Client: The target is Stress-response A/B barrel domain-containing protein, from Alicyclobacillaceae.

Target sequence: MVHKILLFNLNDPSNESLIRDKTVELLTSVPGAKNVTFRRVIEQGEVHYRFLITVDFDSMQAHDEYMVHEKHVLFSKEYFRPNISELLIQFFE

Starting minibinder: GKLSKKERAAIEKSVAALAKGKNLKDFVSDLIALIGNFTPEQKAEAKQVLYEALKKTKYGKKANDDKYIRLFADYLIDAIEDGKGELFFS

This is the structural model for those sequences.
């Protein structure tokens, strides 16, 4: 199982519900994208990233197919990348 | 155009390799090496070459709508213009 973690901030925090709703709508529609979550930070201590997306895949091959899938490309190009200011992506097993 | 025949052929070959199962990370790294230092005018032409090459692969045959392939080509150029293949995985 591959666990993909995206930590990020929004250019305009008022877009949180739009990005959350599009994350759930578009990414859960991609075959092989499992357990899609969107979470907001709990403001405790020093906080750098305010938002979290997680997605699970059976393999890195499944992740590669997800990356080029029409719904992911639409999400990334139209909703995600224009609206984020900072991003950290890591993969866990 | 602003791209040589050799440069166009290299882009086409790279897209064909992706469509035949080349690892996505390796494809992005190769594309950055190939076109990362292109001028804005060269990158605009590279986007068109990417689009035409993608249309000829399984990606173009699965899409019922030309919009997806144009978004895909544009998405690839955006990732390379950021200068870091890691942002592509967003």
């Amino acid at each position: 199982m591959v666990h993909k973690i995206l930590l990020f901030n929004l250019n305009d925090p008022s877009n949180e519900s739009l990005i959350r709703d599009k994350t759930v709508e578009l990414l859960t529609s991609v075959p092989g994208a499992k357990n899609v979550t969107f979470r907001r930070v709990i403001e405790q201590g020093e906080v750098h990233y305010r938002f979290l997306i997680t997605v699970d895949f059976d393999s890195m091959q499944a992740h590669d197919e997800y990356m080029v899938h029409e719904k992911h490309v639409l999400f990334s190009k139209e909703y995600f990348r224009p609206n984020i200011s900072e991003l950290l992506i890591q993969f866990f097993e | 155009g602003k791209l040589s025949k050799k440069e166009r052929a290299a882009i086409e070959k790279s897209v064909a390799a992706l469509a035949k199962g080349k690892n996505l990370k390796d494809f992005v790294s190769d594309l950055i090496a190939l076109i990362g230092n292109f001028t804005p005018e060269q990158k605009a032409e590279a986007k068109q070459v990417l689009y035409e090459a993608l249309k000829k692969t399984k990606y173009g045959k699965k899409a019922n709508d030309d919009k997806y392939i144009r978004l895909f080509a544009d998405y690839l150029i955006d990732a390379i213009e950021d200068g870091k293949g890691e942002l592509f995985f967003s």

Consultant: All structures and binding effects discussed here are computed, not measured.

Client: What does E45A+N64S do in the first trial?

Consultant: Predicted binding is essentially unchanged, so the starting design remains the reference, the design to beat. Binder position 45, in helix 3, makes no steady target contact either way. Replacing the binder's unengaged loop residue Asn64 with serine adds backbone and side-chain hydrogen bonds to target Glu70, but these bring the pair no net benefit.

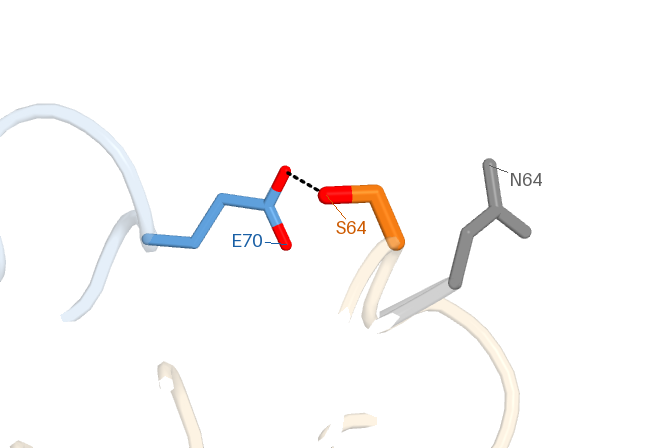
N64S beside target Glu70, with the old binder laid onto the new pose, the old side chain gray, the new one orange and the target blue. The close-ups each come from a single predicted structure, whose polar contacts are dashed; the text counts only contacts that most of the models share.

Client: And N64S+Y75I?

Consultant: The modelled interface improves, and this becomes the reference. Binder Ser64 again bonds to target Glu70. In binder helix 5, Tyr75 lay against target Val73, Ser76 and Arg81, whereas Ile75 meets Val73 and Lys77. A compact hydrophobic side chain may suit that target helix better, though this trial isolates neither substitution.

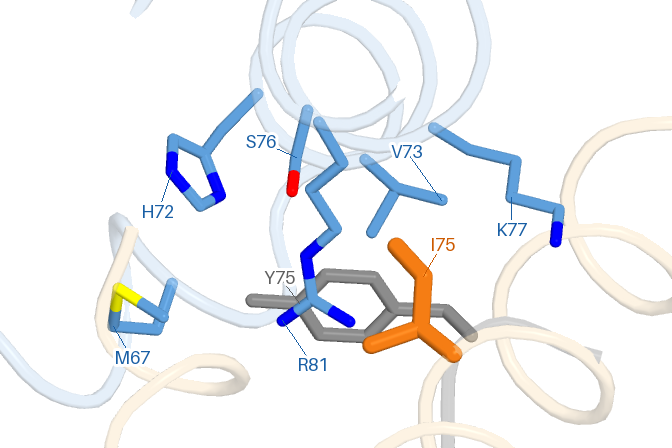
Y75I with target Val73, Ser76, Lys77 and Arg81.

Client: What follows from F88Y on that new reference?

Consultant: Predicted binding is greatly reduced, so Phe88 stays. In binder helix 6, it rests against target Met67 and makes a backbone hydrogen bond to target Arg81. Tyrosine only grazes target Met67 and Leu87, and binder Phe89 loses its bond to target Lys4. Perhaps the added hydroxyl cannot fit without shifting this segment.

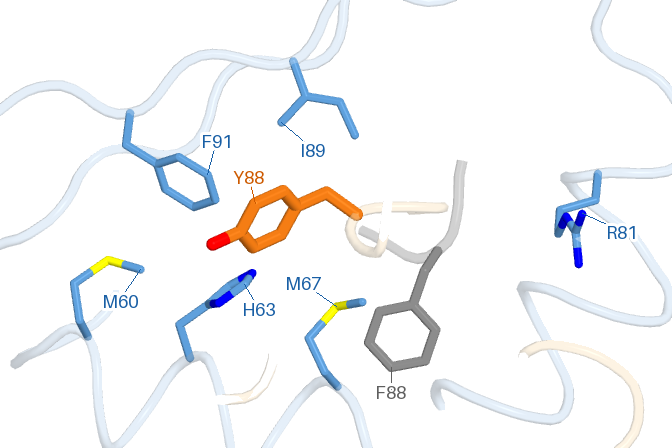
F88Y among target His63, Met67, Arg81 and Ile89.

Client: How does S90W fare?

Consultant: It makes no appreciable difference to predicted binding and is not kept. The binder's terminal Ser90 touches target Phe80 and bonds to His72 and Arg81. Tryptophan keeps the backbone bond to His72 and also reaches target Leu6, Phe75, Leu87 and Ile89. However, neighbouring backbone bonds to target Lys4 and Arg81 disappear, possibly cancelling the extra packing.

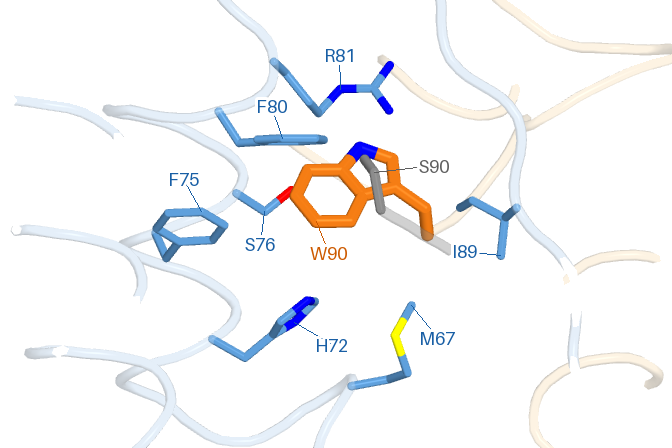
S90W with target His72, Phe75, Phe80, Arg81 and Ile89.

Client: What about S64G?

Consultant: The predicted effect is negative, and the reference keeps Ser64. Glycine gives up the hydrogen bonds to target Glu70 and finds no lasting contact instead. The serine hydroxyl probably helps secure this loop against the carboxylate, while glycine may also make the loop more flexible.

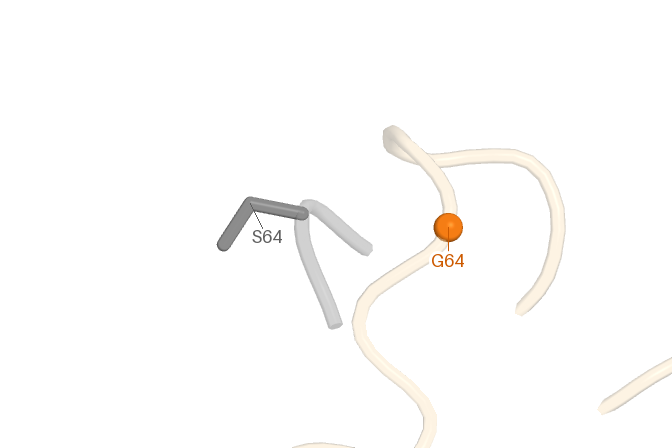
S64G with the old binder laid onto the new pose, and no target residue near enough to draw.

Client: How does the trial of L24E+Y68K turn out?

Consultant: This variant is far less likely to bind, by the model, and is dropped. In the reference, binder Leu24 in helix 2 lies against target Asp64 and Met67, and binder Tyr68 in helix 5 against target Glu70 and Leu74. The variant cannot be placed reliably, so its contacts are unknown. Both substitutions put charge at packing positions, and this trial cannot separate them.

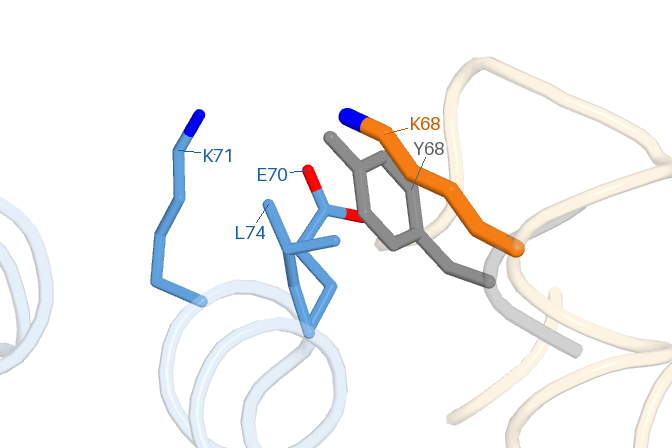
Y68K near target Glu70, Lys71 and Leu74, with the variant laid onto the earlier design's pose.

Client: And Y68H?

Consultant: It is predicted to impair binding, so Tyr68 remains. Histidine touches the same target residues, Glu70 and Leu74, so the contacts alone do not explain the decline. Its smaller, more polar ring may cover them less well.

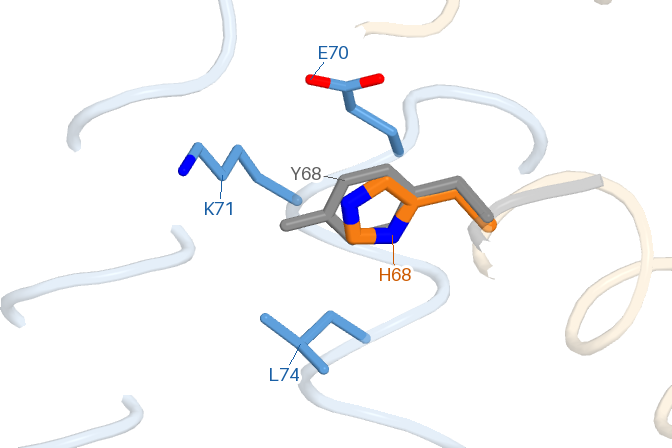
Y68H beside target Glu70, Lys71 and Leu74.

Client: What happens with S90G?

Consultant: The predicted effect is neutral, and the reference stands. Glycine keeps the backbone bond to target His72 while losing serine's contacts with target Phe80 and Arg81. Elsewhere, binder Asp82 gains a salt bridge to Arg81. Since tryptophan is tolerated too, the terminal side chain seems to matter little.

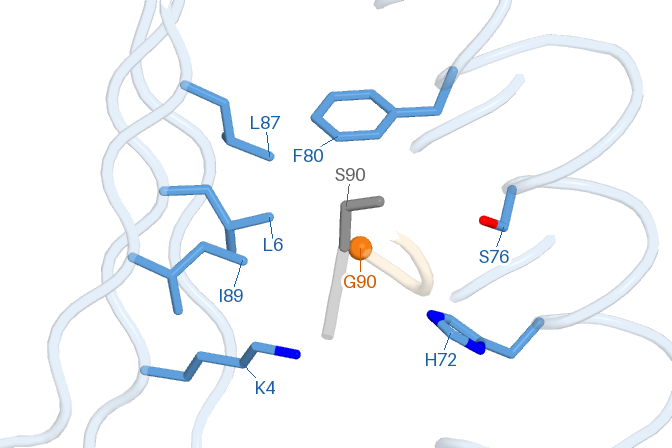
S90G with target Leu6, His72, Ser76 and Phe80.

Client: What does F89L do?

Consultant: The modelled interface deteriorates sharply, and the substitution is discarded. Binder Phe89 contacts target Met67 and makes a backbone hydrogen bond to Lys4, on a target strand. With leucine, no dependable arrangement of the complex emerges. Hydrophobicity alone appears insufficient here, and the ring's shape may matter.

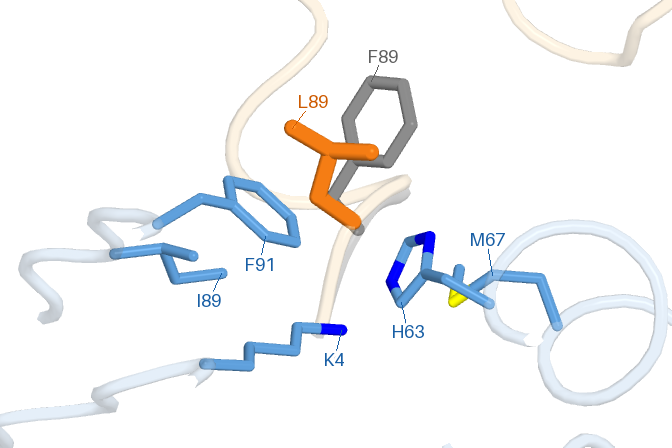
F89L among target Lys4, His63, Met67, Ile89 and Phe91.

Client: And Y68K by itself?

Consultant: The predicted effect is strongly negative, so the reference holds. The binder has no trustworthy placement, showing that this substitution is damaging even without L24E, whose own effect remains unknown. Lysine might seem a natural partner for target Glu70, but together with the histidine result, this suggests that target Glu70 and Leu74 favor tyrosine's broad ring.

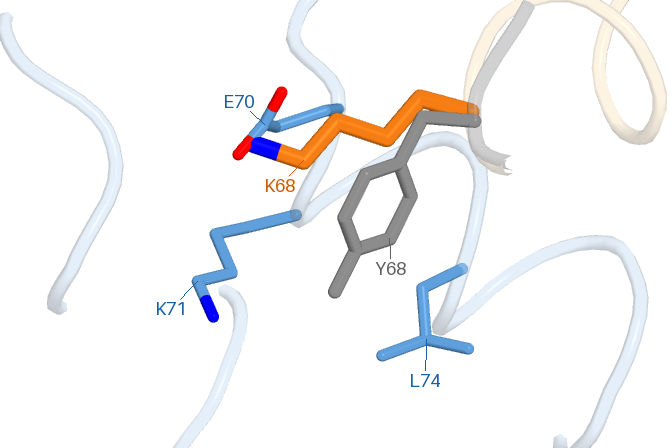
Y68K alone, laid onto the earlier design's pose beside target Glu70, Lys71 and Leu74.

Client: How about F89D?

Consultant: Predicted binding is reduced, and Phe89 is retained. Aspartate loses the contacts with target Met67 and Lys4 and touches target Leu87 instead, while binder Ser90 takes over backbone bonding to Lys4. That rearrangement might explain why aspartate costs less than leucine, although neither replaces the ring.

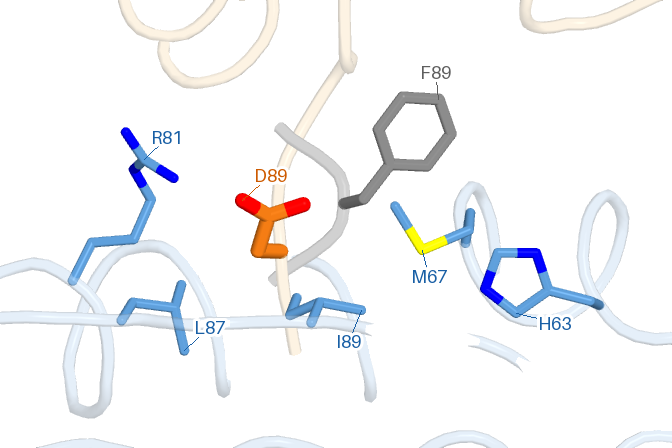
F89D with target His63, Met67, Arg81, Leu87 and Ile89.

Client: What comes of D74E?

Consultant: Predicted binding is improved, making this the reference. In binder helix 5, Asp74 merely leans on target Lys77, whereas Glu74 also forms a salt bridge with it. The extra methylene plausibly brings the same negative charge within reach of the lysine's amino group. Nearby, binder Phe72 gains contact with target Val73, and binder Leu71 loses target Leu74.

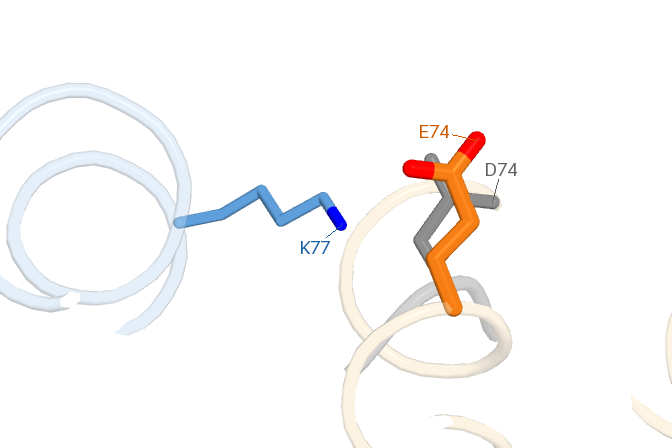
D74E beside target Lys77.

Client: What is the result for S64R+F72M?

Consultant: The pair is predicted to impair binding severely and is not carried forward. Binder Arg64 keeps only the backbone bond to target Glu70 and brings positive charge close to target Lys71. Binder Met72 still touches target Val68 but loses phenylalanine's contact with Val73. Charge repulsion, poorer packing or both could be responsible.

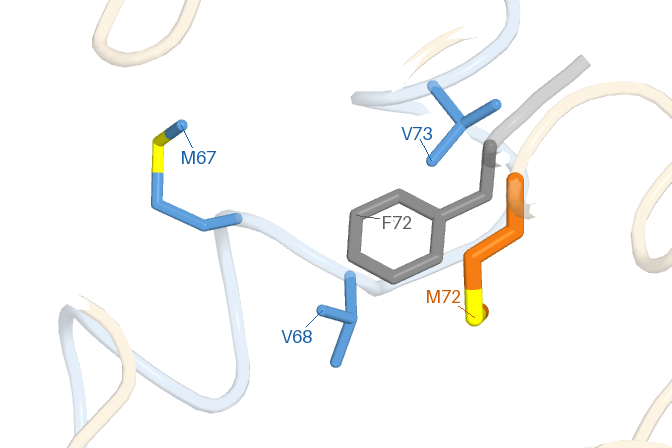
F72M with target Met67, Val68 and Val73.

Client: And F88V+F89I?

Consultant: By the model, this design is much less likely to bind, so both phenylalanines stay. In the current reference, binder Phe88 touches target Met67 and binder Phe89 touches target His63, with backbone bonds to target Arg81 and Lys4 respectively. The variant's position is too uncertain to assign contacts. Smaller, beta-branched residues may fill the space poorly or unsettle helix 6, though neither can be singled out.

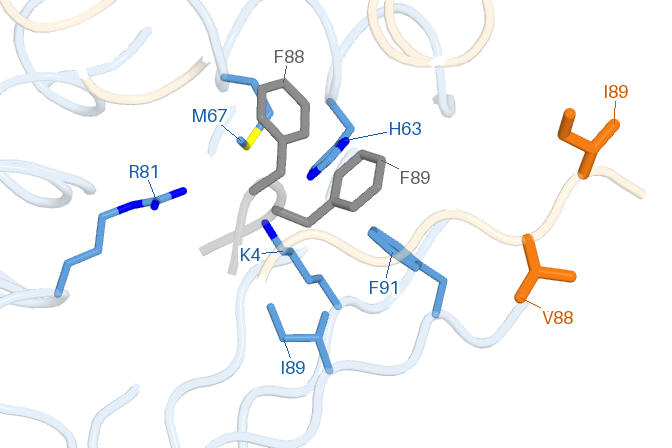
F88V+F89I laid onto the earlier design's pose, near target Lys4, His63, Met67 and Arg81.

Client: How does L71M compare?

Consultant: It is predicted to improve binding and becomes the reference. Binder Leu71 reached only target Lys77, while Met71 lies across target Val73, Leu74, Lys77 and Glu78. Binder Ile75 also gains contact with target Arg81. Methionine's longer, unbranched chain probably follows the surface of this target helix more closely.

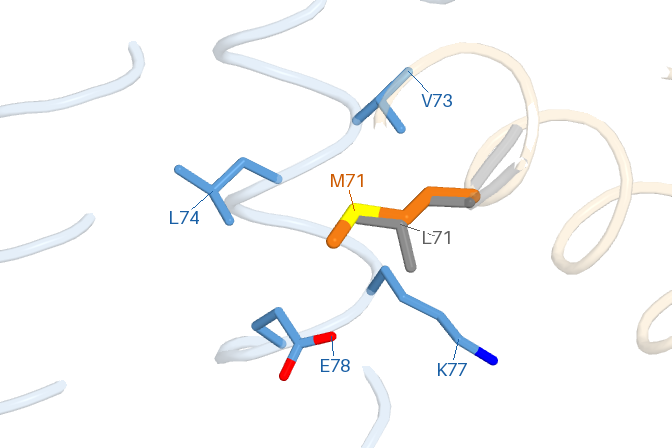
L71M against target Val73, Leu74, Lys77 and Glu78.

Client: What does the S90I trial show?

Consultant: Predicted binding stays about the same, and Ser90 remains. Isoleucine keeps the contacts with target His72 and Phe80 and adds target Leu6 and Leu87, but hydrogen bonds from binder positions 87 and 90 to target Arg81 vanish. As with tryptophan, added packing may be offset by lost bonds.

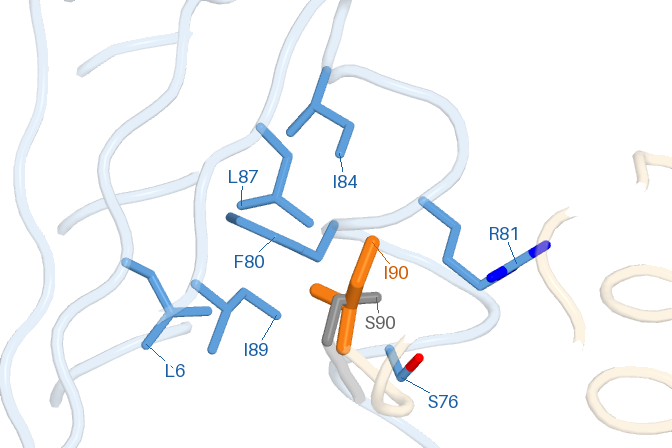
S90I with target Leu6, Phe80, Arg81 and Leu87.

Client: And A63T?

Consultant: The modelled interface is about as good as before, so the reference is unchanged. Binder Ala63, in a loop, only brushes target Glu70, and threonine adds a hydrogen bond to it. Such a bond may gain little because it replaces bonds to water.

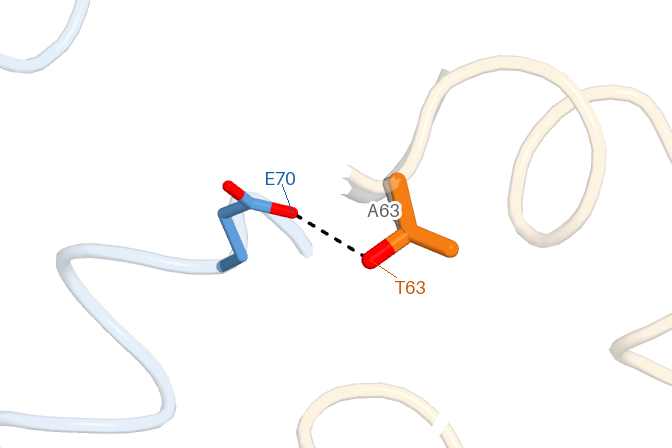
A63T beside target Glu70.

Client: Which design comes out best overall?

Consultant: The one carrying N64S+L71M+D74E+Y75I. Its predicted binding is greatly improved over the start, and its interface is modelled with confidence.

Final sequence: GKLSKKERAAIEKSVAALAKGKNLKDFVSDLIALIGNFTPEQKAEAKQVLYEALKKTKYGKKASDDKYIRMFAEILIDAIEDGKGELFFS

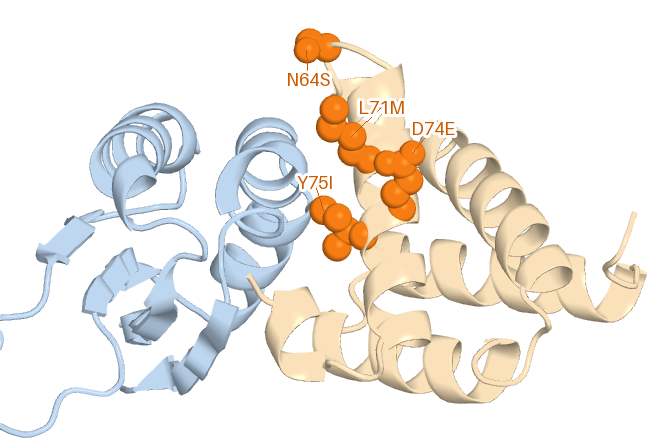
The whole final complex, with the target pale blue, the binder pale orange and side chains that differ from the start as orange spheres.

Client: So what does this target want from a binder?

Consultant: The predictions favor close packing by binder helix 5: aromatic Tyr68 against target Glu70 and Leu74, flexible Met71 across the target helix, and probably Phe72 and compact Ile75 around target Val73. They also favor acidic side chains that reach target Lys77, as binder Glu74 and Asp78 do, and a small hydrogen-bond donor at binder position 64 facing target Glu70.

In binder helix 6, they favor phenylalanine at positions 88 and 89, where backbone bonds engage target Arg81 and Lys4. Binder Leu24 contacts target Asp64 and Met67, though it is never varied alone.

The predictions argue against replacing the rings at binder positions 68, 88 and 89, even conservatively, against glycine at 64, and against combining Arg64 with Met72. The extra contacts tried at binder positions 63 and 90 bring no predicted gain.